# Reviewing a nanobody against an acyl carrier protein

The starting design was a 126-residue nanobody (VHH) that met its target, an acyl carrier protein from the PVC group, mainly through CDR2 and CDR3.

Target: MATSEEVFEKVQETLVDALGVDDDEVTREATLIGDLGAESIDFLDIIFRLEKNFDIKIPRGELFPENLAAADSGFVEDGVVTDKGIAELRARMPHADVDSFADDPKVENIQELFTVDMICKFLESKVNG

Starting binder: QVQLVESGGGLVQAGGSLRLSCAASGNIGVVETAGWYRQTPGSQRELVATIKPIGLIYAGNTNYVDSVKGRFTISGDNAKNTVYLQMSSLKPEDTAVYYCNLVTADYYTREEYDYWGQGTQVTVSS

Co-folded model of the target and the binder:
């Protein structure tokens, strides 16, 4: 059983290695994209490194959703994530703070869902569950 | 190998609308950037619109050349592996061959690839 602090420390080390950031930049509240500068390929590198560091498998789409919202589903309208889109985000990202996002659901704010804390919560569930 | 096929071009009157589609087939991997570019004879290919997924989601970071802002919208449909350009309030100056571009990364090897379509003609008559 891994403690919350043990998980955070491993995640922090992983993100320092993957993104080339300083360890003090990696806080639980930090966003992968806005605060830590991650790009889409870095999301793949993070998954690979987490699998290695935690000795687990992370199936595609489980940590970071892919192929979210089918065409014509009404996920986004006029730069705003719709109620249908919010419901899908909540279902696909149970460890992200979708409720806070829903208060101002501009599409560009989706990046705020990808936090260090979200990764930590996913891993705590994965390794302790 | 990835293949990109554009469709939706054609002849339209000024003020009209067209929707371009770019269907991607093959092992696409992770899309890092999708875009539309255009070219007129004797000129270099010009960026029209790009979209970078937020994480792995086709929503968010869009960029448009100033001359099309408010008139064109780039979007994607992950289920169909298709990128779109919705063009409205078309002007004769928009006449060009429009090219779809994907920059992708292989999920396992991490290699990056840059793919282009063959282009589709858009002609806007006055």
């Amino acid at each position: 059983m891994a403690t919350s602090e043990e998980v955070f420390e491993k995640v922090q080390e992983t993100l320092v290695d993957a993104l080339g950031v300083d360890d003090d930049e990696v806080t639980r509240e930090a966003t992968l994209i806005g605060d830590l500068g991650a790009e889409s390929i870095d999301f793949l590198d993070i998954i690979f490194r987490l699998e290695k560091n935690f000795d687990i498998k992370i199936p595609r789409g489980e940590l970071f959703p892919e192929n979210l919202a089918a065409a014509d589903s009404g996920f986004v309208e006029d730069g705003v994530v719709t109620d249908k889109g919010i419901a899908e985000l909540r279902a696909r990202m149970p460890h992200a703070d979708v409720d806070s996002f829903a208060d101002d659901p501009k599409v560009e704010n989706i990046q705020e869902l990808f936090t260090v804390d979200m990764i930590c919560k996913f891993l705590e569930s994965k390794v302790n569950g | 190998q990835v293949q990109l096929v554009e469709s939706g071009g054609g002849l339209v009157q000024a003020g009209g609308s067209l929707r371009l589609s770019c269907a991607a087939s093959g092992n696409i991997g992770v899309v890092e950037t999708a875009g539309w570019y255009r070219q007129t004879p004797g000129s270099q290919r010009e960026l029209v619109a790009t979209i970078k997924p937020i994480g792995l989601i086709y929503a968010g970071n869009t960029n448009y050349v100033d001359s099309v802002k408010g008139r064109f919208t780039i979007s994607g449909d992950n289920a169909k592996n298709t990128v779109y350009l919705q063009m409205s309030s078309l002007k004769p100056e928009d006449t060009a061959v429009y090219y779809c571009n994907l920059v992708t990364a292989d999920y396992y090897t991490r290699e990056e690839y840059d793919y282009w379509g063959q282009g589709t003609q858009v002609t806007v008559s006055s």

Numbering is sequential along each chain and follows no antibody scheme. All structures and binding changes here came from a computational model assessing predicted interfaces, not from measurement.

In CDR2, I54 rested against target E108, I110, Q111 and F114, the G55 backbone hydrogen-bonded to target S40, L56 touched target S40 and E66, and I57 touched target L68. CDR3 covered a target helix, with A105 on I41, Y107 on L44 and R110 in a salt bridge with D45. In CDR1, V30 met target S40, while E32 bonded to the target's I41 backbone but lay near the like-charged E39. Framework D77 reached target A71.

Each variant was built on, and compared with, the best design so far, called the baseline. Mutations always refer to the binder.

## 1. I57L

I57, in CDR2, touched target L68. For this binder, I57L was predicted to help binding, and it became the baseline. Leucine lay along the target loop of P65, E66, N67 and L68. Moving the branch point one carbon away from the backbone probably let an equally large side chain follow that loop more closely.

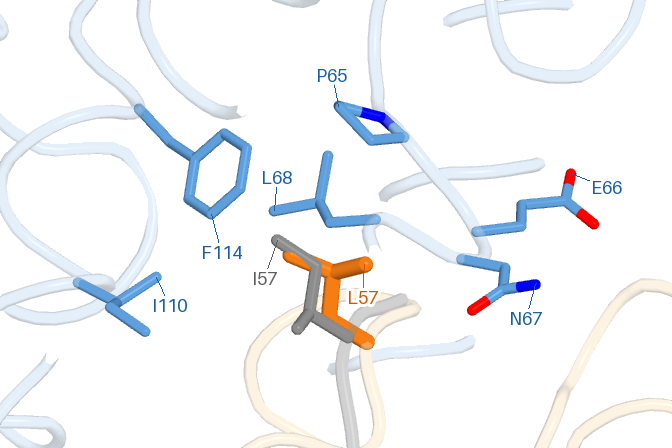
I57L beside target P65–L68, I110 and F114, with the old side chain gray, the new one orange and target residues blue. The close-ups each come from a single predicted structure, whose polar contacts are dashed; some don't hold up in repeat predictions, and the text doesn't count them.

## 2. P53A, Y108P and E112K

P53 in CDR2 grazed target S40, while Y108 and E112 in CDR3 had no lasting hold on the target. Together, the mutations made the predicted interaction much stronger, and all were carried forward.

A53 still grazed S40, P108 stayed clear, and K112 brushed target E39. Binder A105 gained contact with target I41, and Y107 with F48. Lysine may suit this acidic surface, and proline may steady CDR3, but no mutation could be credited alone.

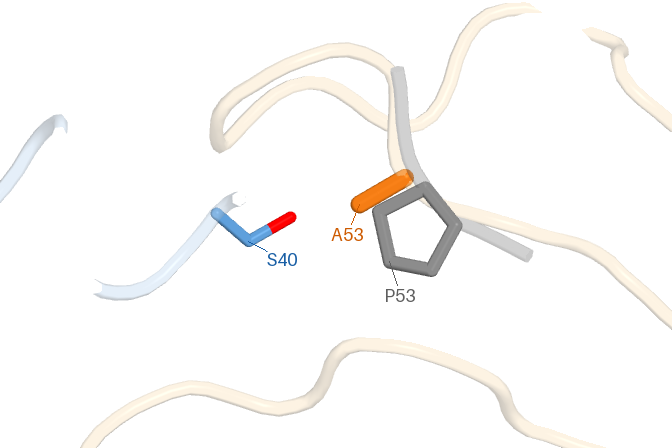
P53A with target S40.

## 3. L57Y

L57 lay along target P65–L68. L57Y appeared detrimental to predicted binding. Tyrosine found no stable contact, and binder I54 lost target I110, although E32 gained backbone hydrogen bonds to the target. The large, polar-tipped ring probably could not settle where leucine had.

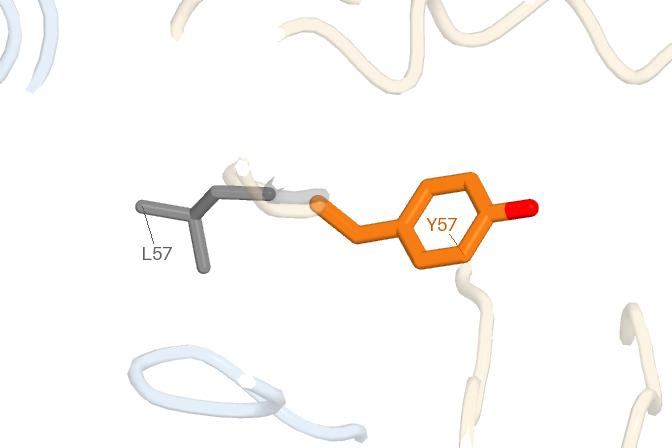
L57Y, with the old binder superimposed on the new pose and no target residue near enough to draw.

## 4. L57V

Valine replaced the same loop-contacting leucine. With L57V, the binder ranked far below the baseline in predicted binding. V57 kept target P65 and E66 but lost N67 and L68, and binder D77 lost its hydrogen bond to N67. Like the original isoleucine, valine branches next to the backbone, a shape that seemed ill suited here.

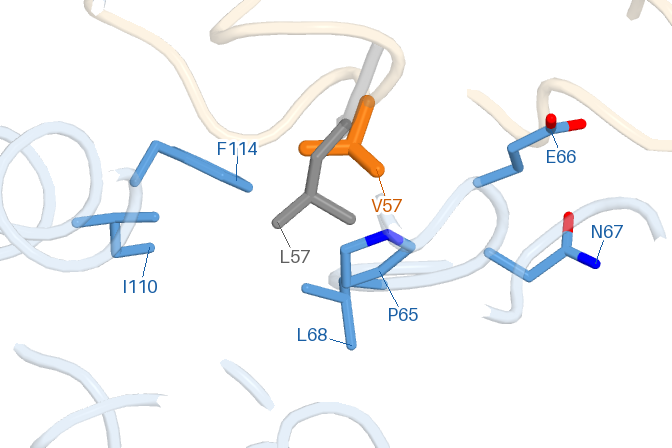
L57V with target P65–L68, I110 and F114.

## 5. L56I

L56, in CDR2, sat against target F43 and E66. The binder carrying L56I underperformed the baseline in modelled binding. Isoleucine only skimmed target P65 and E66 and no longer engaged F43. Since the two side chains are isomers, shape was the likely cause, with leucine better able to reach the aromatic ring.

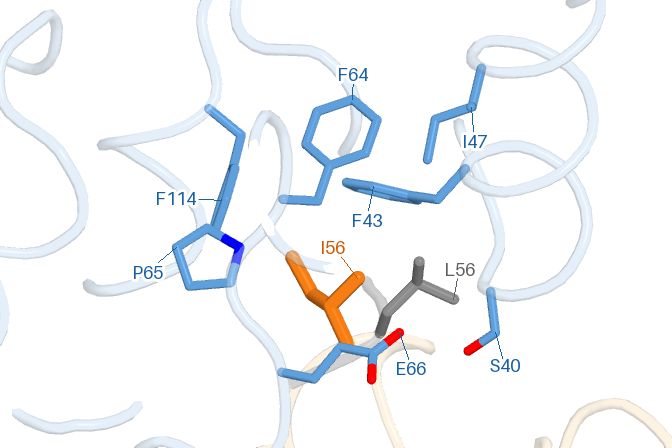
L56I among target S40, F43, I47, F64, P65, E66 and F114.

## 6. L57F

Phenylalanine took the place of L57 along target P65–L68. This was predicted to hinder binding. The ring retained P65, E66 and L68 and reached target I110 and F114, but gave up N67. The wider contact did not explain the result, though a rigid ring may fit the loop less comfortably.

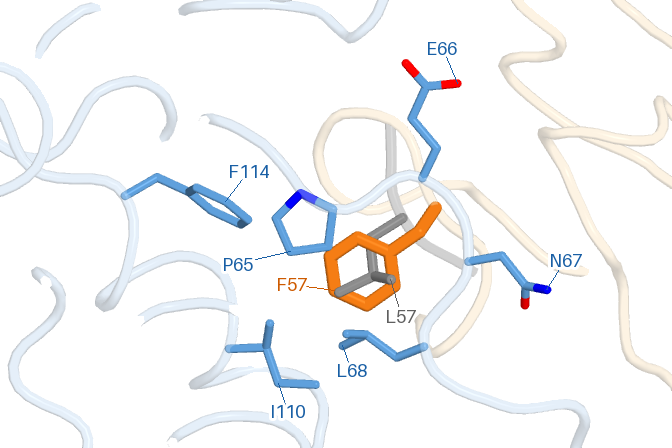
L57F with target P65–L68, I110 and F114.

## 7. P108R

P108, in CDR3, made no persistent target contact. Relative to the baseline, P108R weakened the predicted interaction. Arginine did not engage the target either, but binder R110 traded its salt bridge with target D45 for one with E39. Proline may have mattered indirectly, by holding CDR3 in shape.

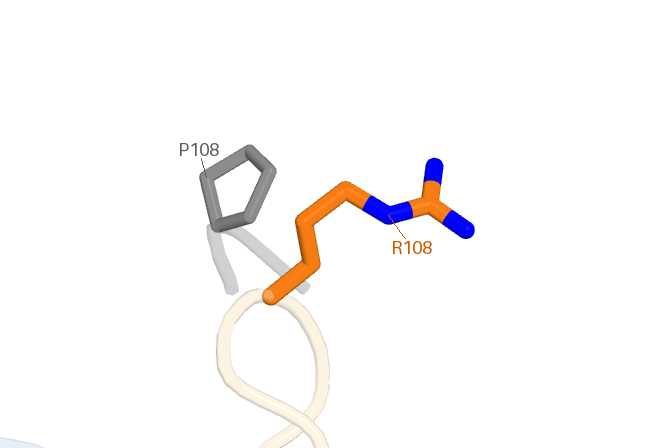
P108R, with no target residue within drawing range.

## 8. G55V

G55, in CDR2, hydrogen-bonded to target S40 through its backbone. G55V appeared harmful to predicted binding. Valine reached target F43 and F64, but the hydrogen bond disappeared and the binder moved. Its I54, L56 and L57 lost target I110, F43 and P65, respectively. The added side chain probably displaced its neighbors.

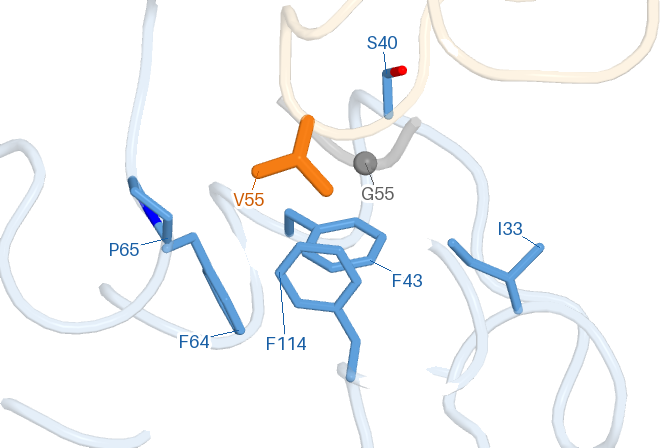
G55V among target I33, S40, F43, F64, P65 and F114.

## 9. G55L

Leucine replaced the glycine bonded to target S40. With G55L, the binder ranked below the baseline in computed binding. L55 preserved that bond and touched target F43, L44 and F64, yet the binder again moved, with I54 losing target I110 and L56 losing F43. Bulk, more than the hydrogen bond, therefore seemed the problem common to both substitutions.

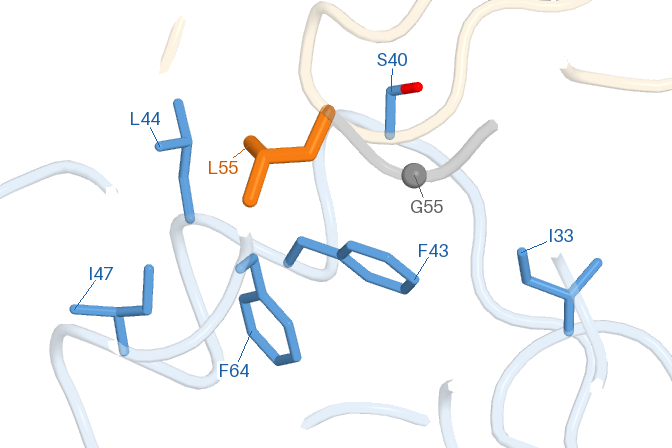
G55L among target I33, S40, F43, L44, I47 and F64.

## 10. L57K

Lysine replaced L57 against target P65–L68. This variant fell far short of the baseline in predicted binding. K57 formed no lasting contact and the binder repositioned, separating I54 from target I110 and Q111, and G55 from S40. Despite the nearby acidic E66, this site apparently needed nonpolar packing more than positive charge.

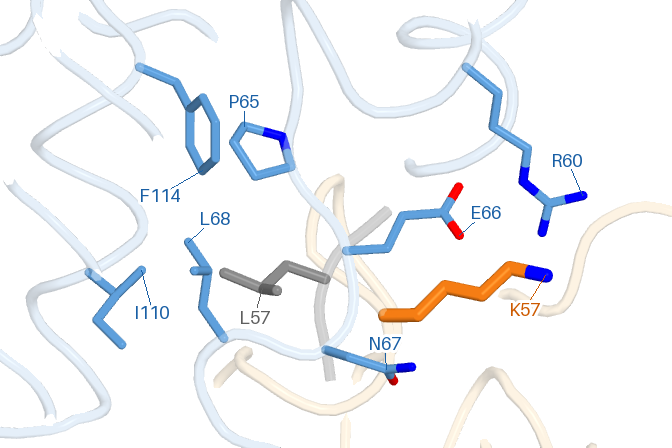
L57K with target R60, P65–L68, I110 and F114.

## 11. Y58R, D106Y and K112H

Y58 in CDR2 lightly touched target E66, while D106 and K112 in CDR3 brushed target I41 and E39, respectively. The combination was predicted to hinder binding severely. The model could not place the binder reliably, so no contacts could explain the loss or single out a mutation.

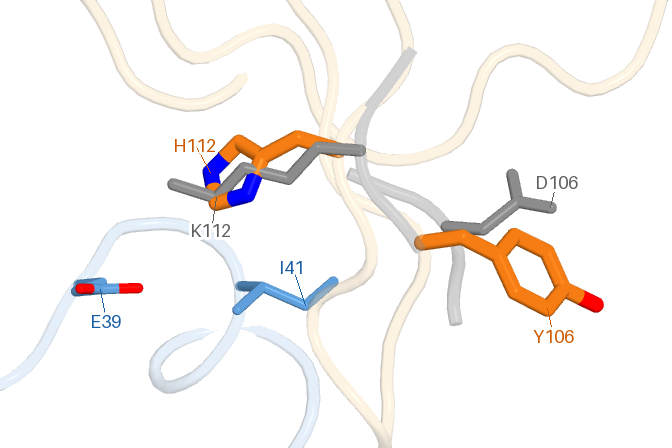
K112H and D106Y near target E39 and I41, with the variant superimposed on the earlier design's pose.

## 12. L56V, Y107S and R110Y

L56 touched target F43 and E66. In CDR3, Y107 covered target I41, L44, D45 and F48 and hydrogen-bonded to D45, while R110 touched I41 and formed salt bridges with D42 and D45. These mutations made the predicted interaction much weaker.

V56 exchanged F43 for L44, S107 retained only I41, and Y110 touched I41 and hydrogen-bonded to D42 without the salt bridges. Lost nonpolar coverage and charge pairing probably both contributed, though their shares could not be separated.

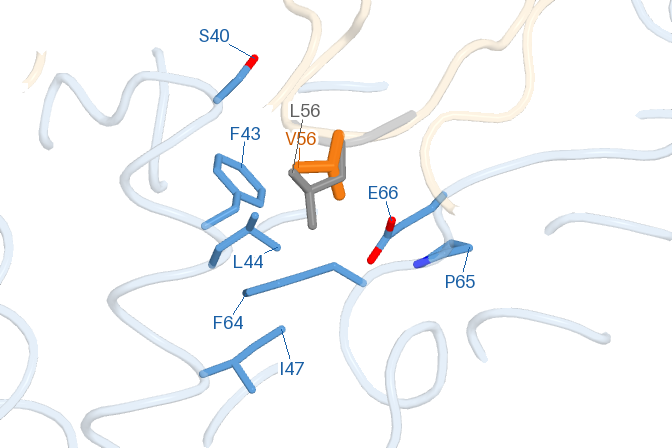
L56V among target S40, F43, L44, I47, F64, P65 and E66.

## 13. A59L, D106Y and R110D

A59, in CDR2, skimmed target L68, V76, V107 and I110. D106 grazed target I41, and R110 paired with target D42 and D45. The set appeared detrimental to modelled binding.

L59 nestled against target F75, V76 and I110, and Y106 still only grazed I41. D110 lost the salt bridges and sat near the like-charged target E39, while binder L57 and D77 lost target N67. Charge reversal was a plausible cause, but it was not tested alone.

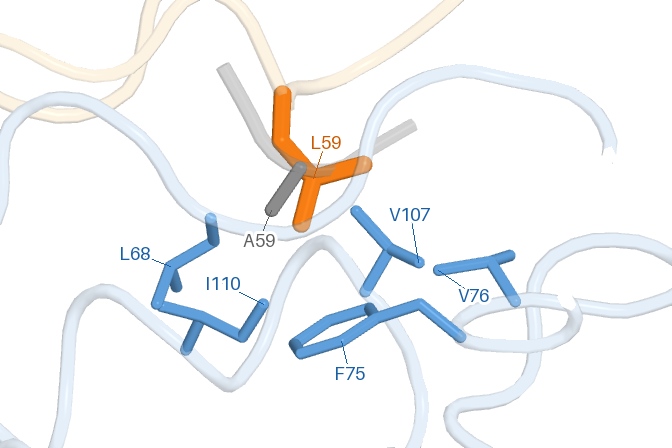
A59L with target L68, F75, V76, V107 and I110.

## 14. Y58L

Y58 had only a glancing contact with target E66. With Y58L, the binder ranked above the baseline in predicted binding, and the mutation was kept. L58 was just as peripheral, but neighboring L57 gave up its packing against E66 and gained a backbone-to-backbone hydrogen bond with target P65. The benefit was probably indirect, through a better-seated CDR2.

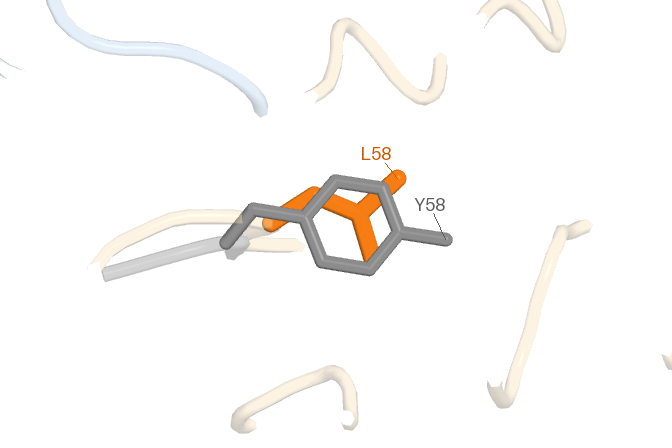
Y58L, with no target residue close enough to appear.

## 15. L57A

L57 now touched target P65, N67 and L68 and bonded to the P65 backbone. The binder carrying L57A underperformed the new baseline in computed binding. Alanine touched E66 and L68 but lost P65 and N67. Binder A59 also lost target F75, and S75 its hydrogen bond to target D72. A methyl group was probably too small to anchor the loop.

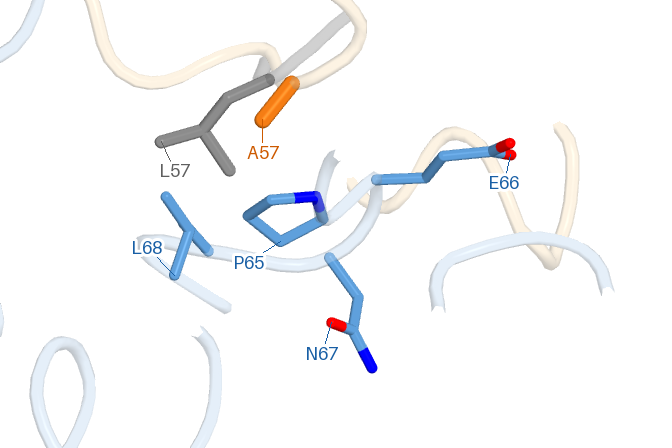
L57A with target P65–L68.

## 16. L56K

L56 rested on target F43 and E66. L56K was predicted to hinder binding greatly. Lysine kept E66 but lost F43 and lay near the positively charged target R60. The binder shifted, and L57 lost its bond to target P65. Charge repulsion probably compounded the loss of F43, a loss also seen with isoleucine and valine.

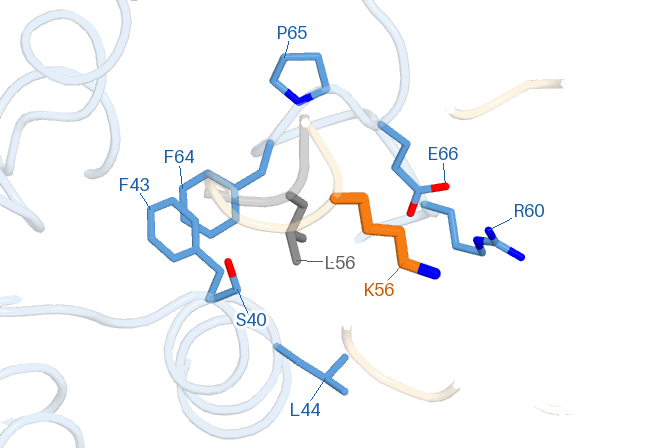
L56K among target S40, F43, L44, R60, F64, P65 and E66.

## 17. I54Q

I54, in CDR2, leaned on target I110 and Q111. Relative to the baseline, I54Q made the predicted interaction weaker. Glutamine hydrogen-bonded to the backbone of target V107 and Q111 and touched E108, but left I110. Binder L57 lost target P65, and R19 its salt bridge with target D72. The new polar bonds apparently did not repay these losses.

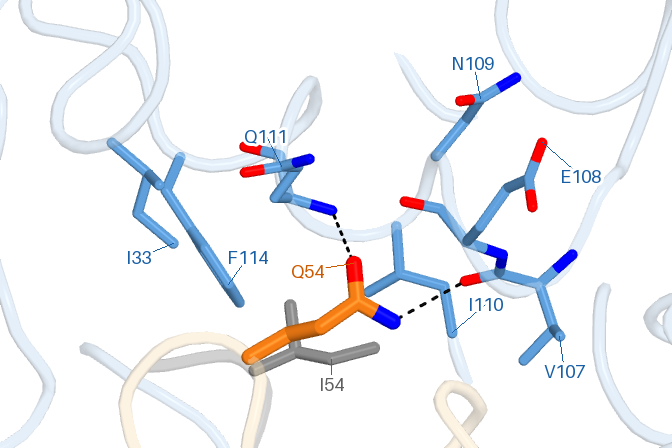
I54Q among target I33, V107–Q111 and F114.

## The resulting design

The best design was variant 14, carrying P53A, I57L, Y58L, Y108P and E112K. Its predicted binding was far better than that of the start, and its interface was modelled with confidence.

Final binder: QVQLVESGGGLVQAGGSLRLSCAASGNIGVVETAGWYRQTPGSQRELVATIKAIGLLLAGNTNYVDSVKGRFTISGDNAKNTVYLQMSSLKPEDTAVYYCNLVTADYPTREKYDYWGQGTQVTVSS

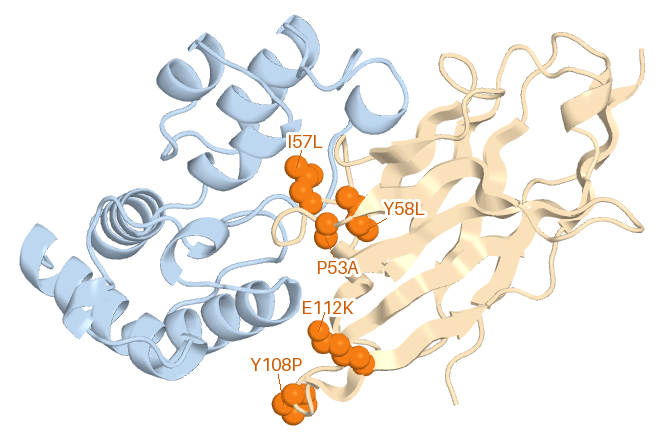
The whole final complex, with the target pale blue, the binder pale orange and side chains differing from the start as orange spheres.

## What the predictions favor

The predictions favor a closely fitted, nonpolar CDR2: isoleucine at 54 against target I110, glycine at 55 beside target S40, leucine at 56 against target F43, and leucine at 57 along target P65–L68. Leucine at 58 and proline at 108 seem to help indirectly.

On the target's I41–F48 helix, the best design uses aromatic Y107 for coverage and positive R110 for D42 and D45, with K112 pairing with nearby target E39. These positions were changed only in combinations, so their individual roles are less certain. The framework adds polar contacts, with R19 and S75 meeting target D72 and D77 meeting target N67.

The predictions argue against bulk at 55, lysine or branching next to the backbone at 56 and 57, rings or alanine at 57, glutamine at 54, and probably negative charge at 110. New contacts at a mutated position were a poor guide when the surrounding loop lost its own.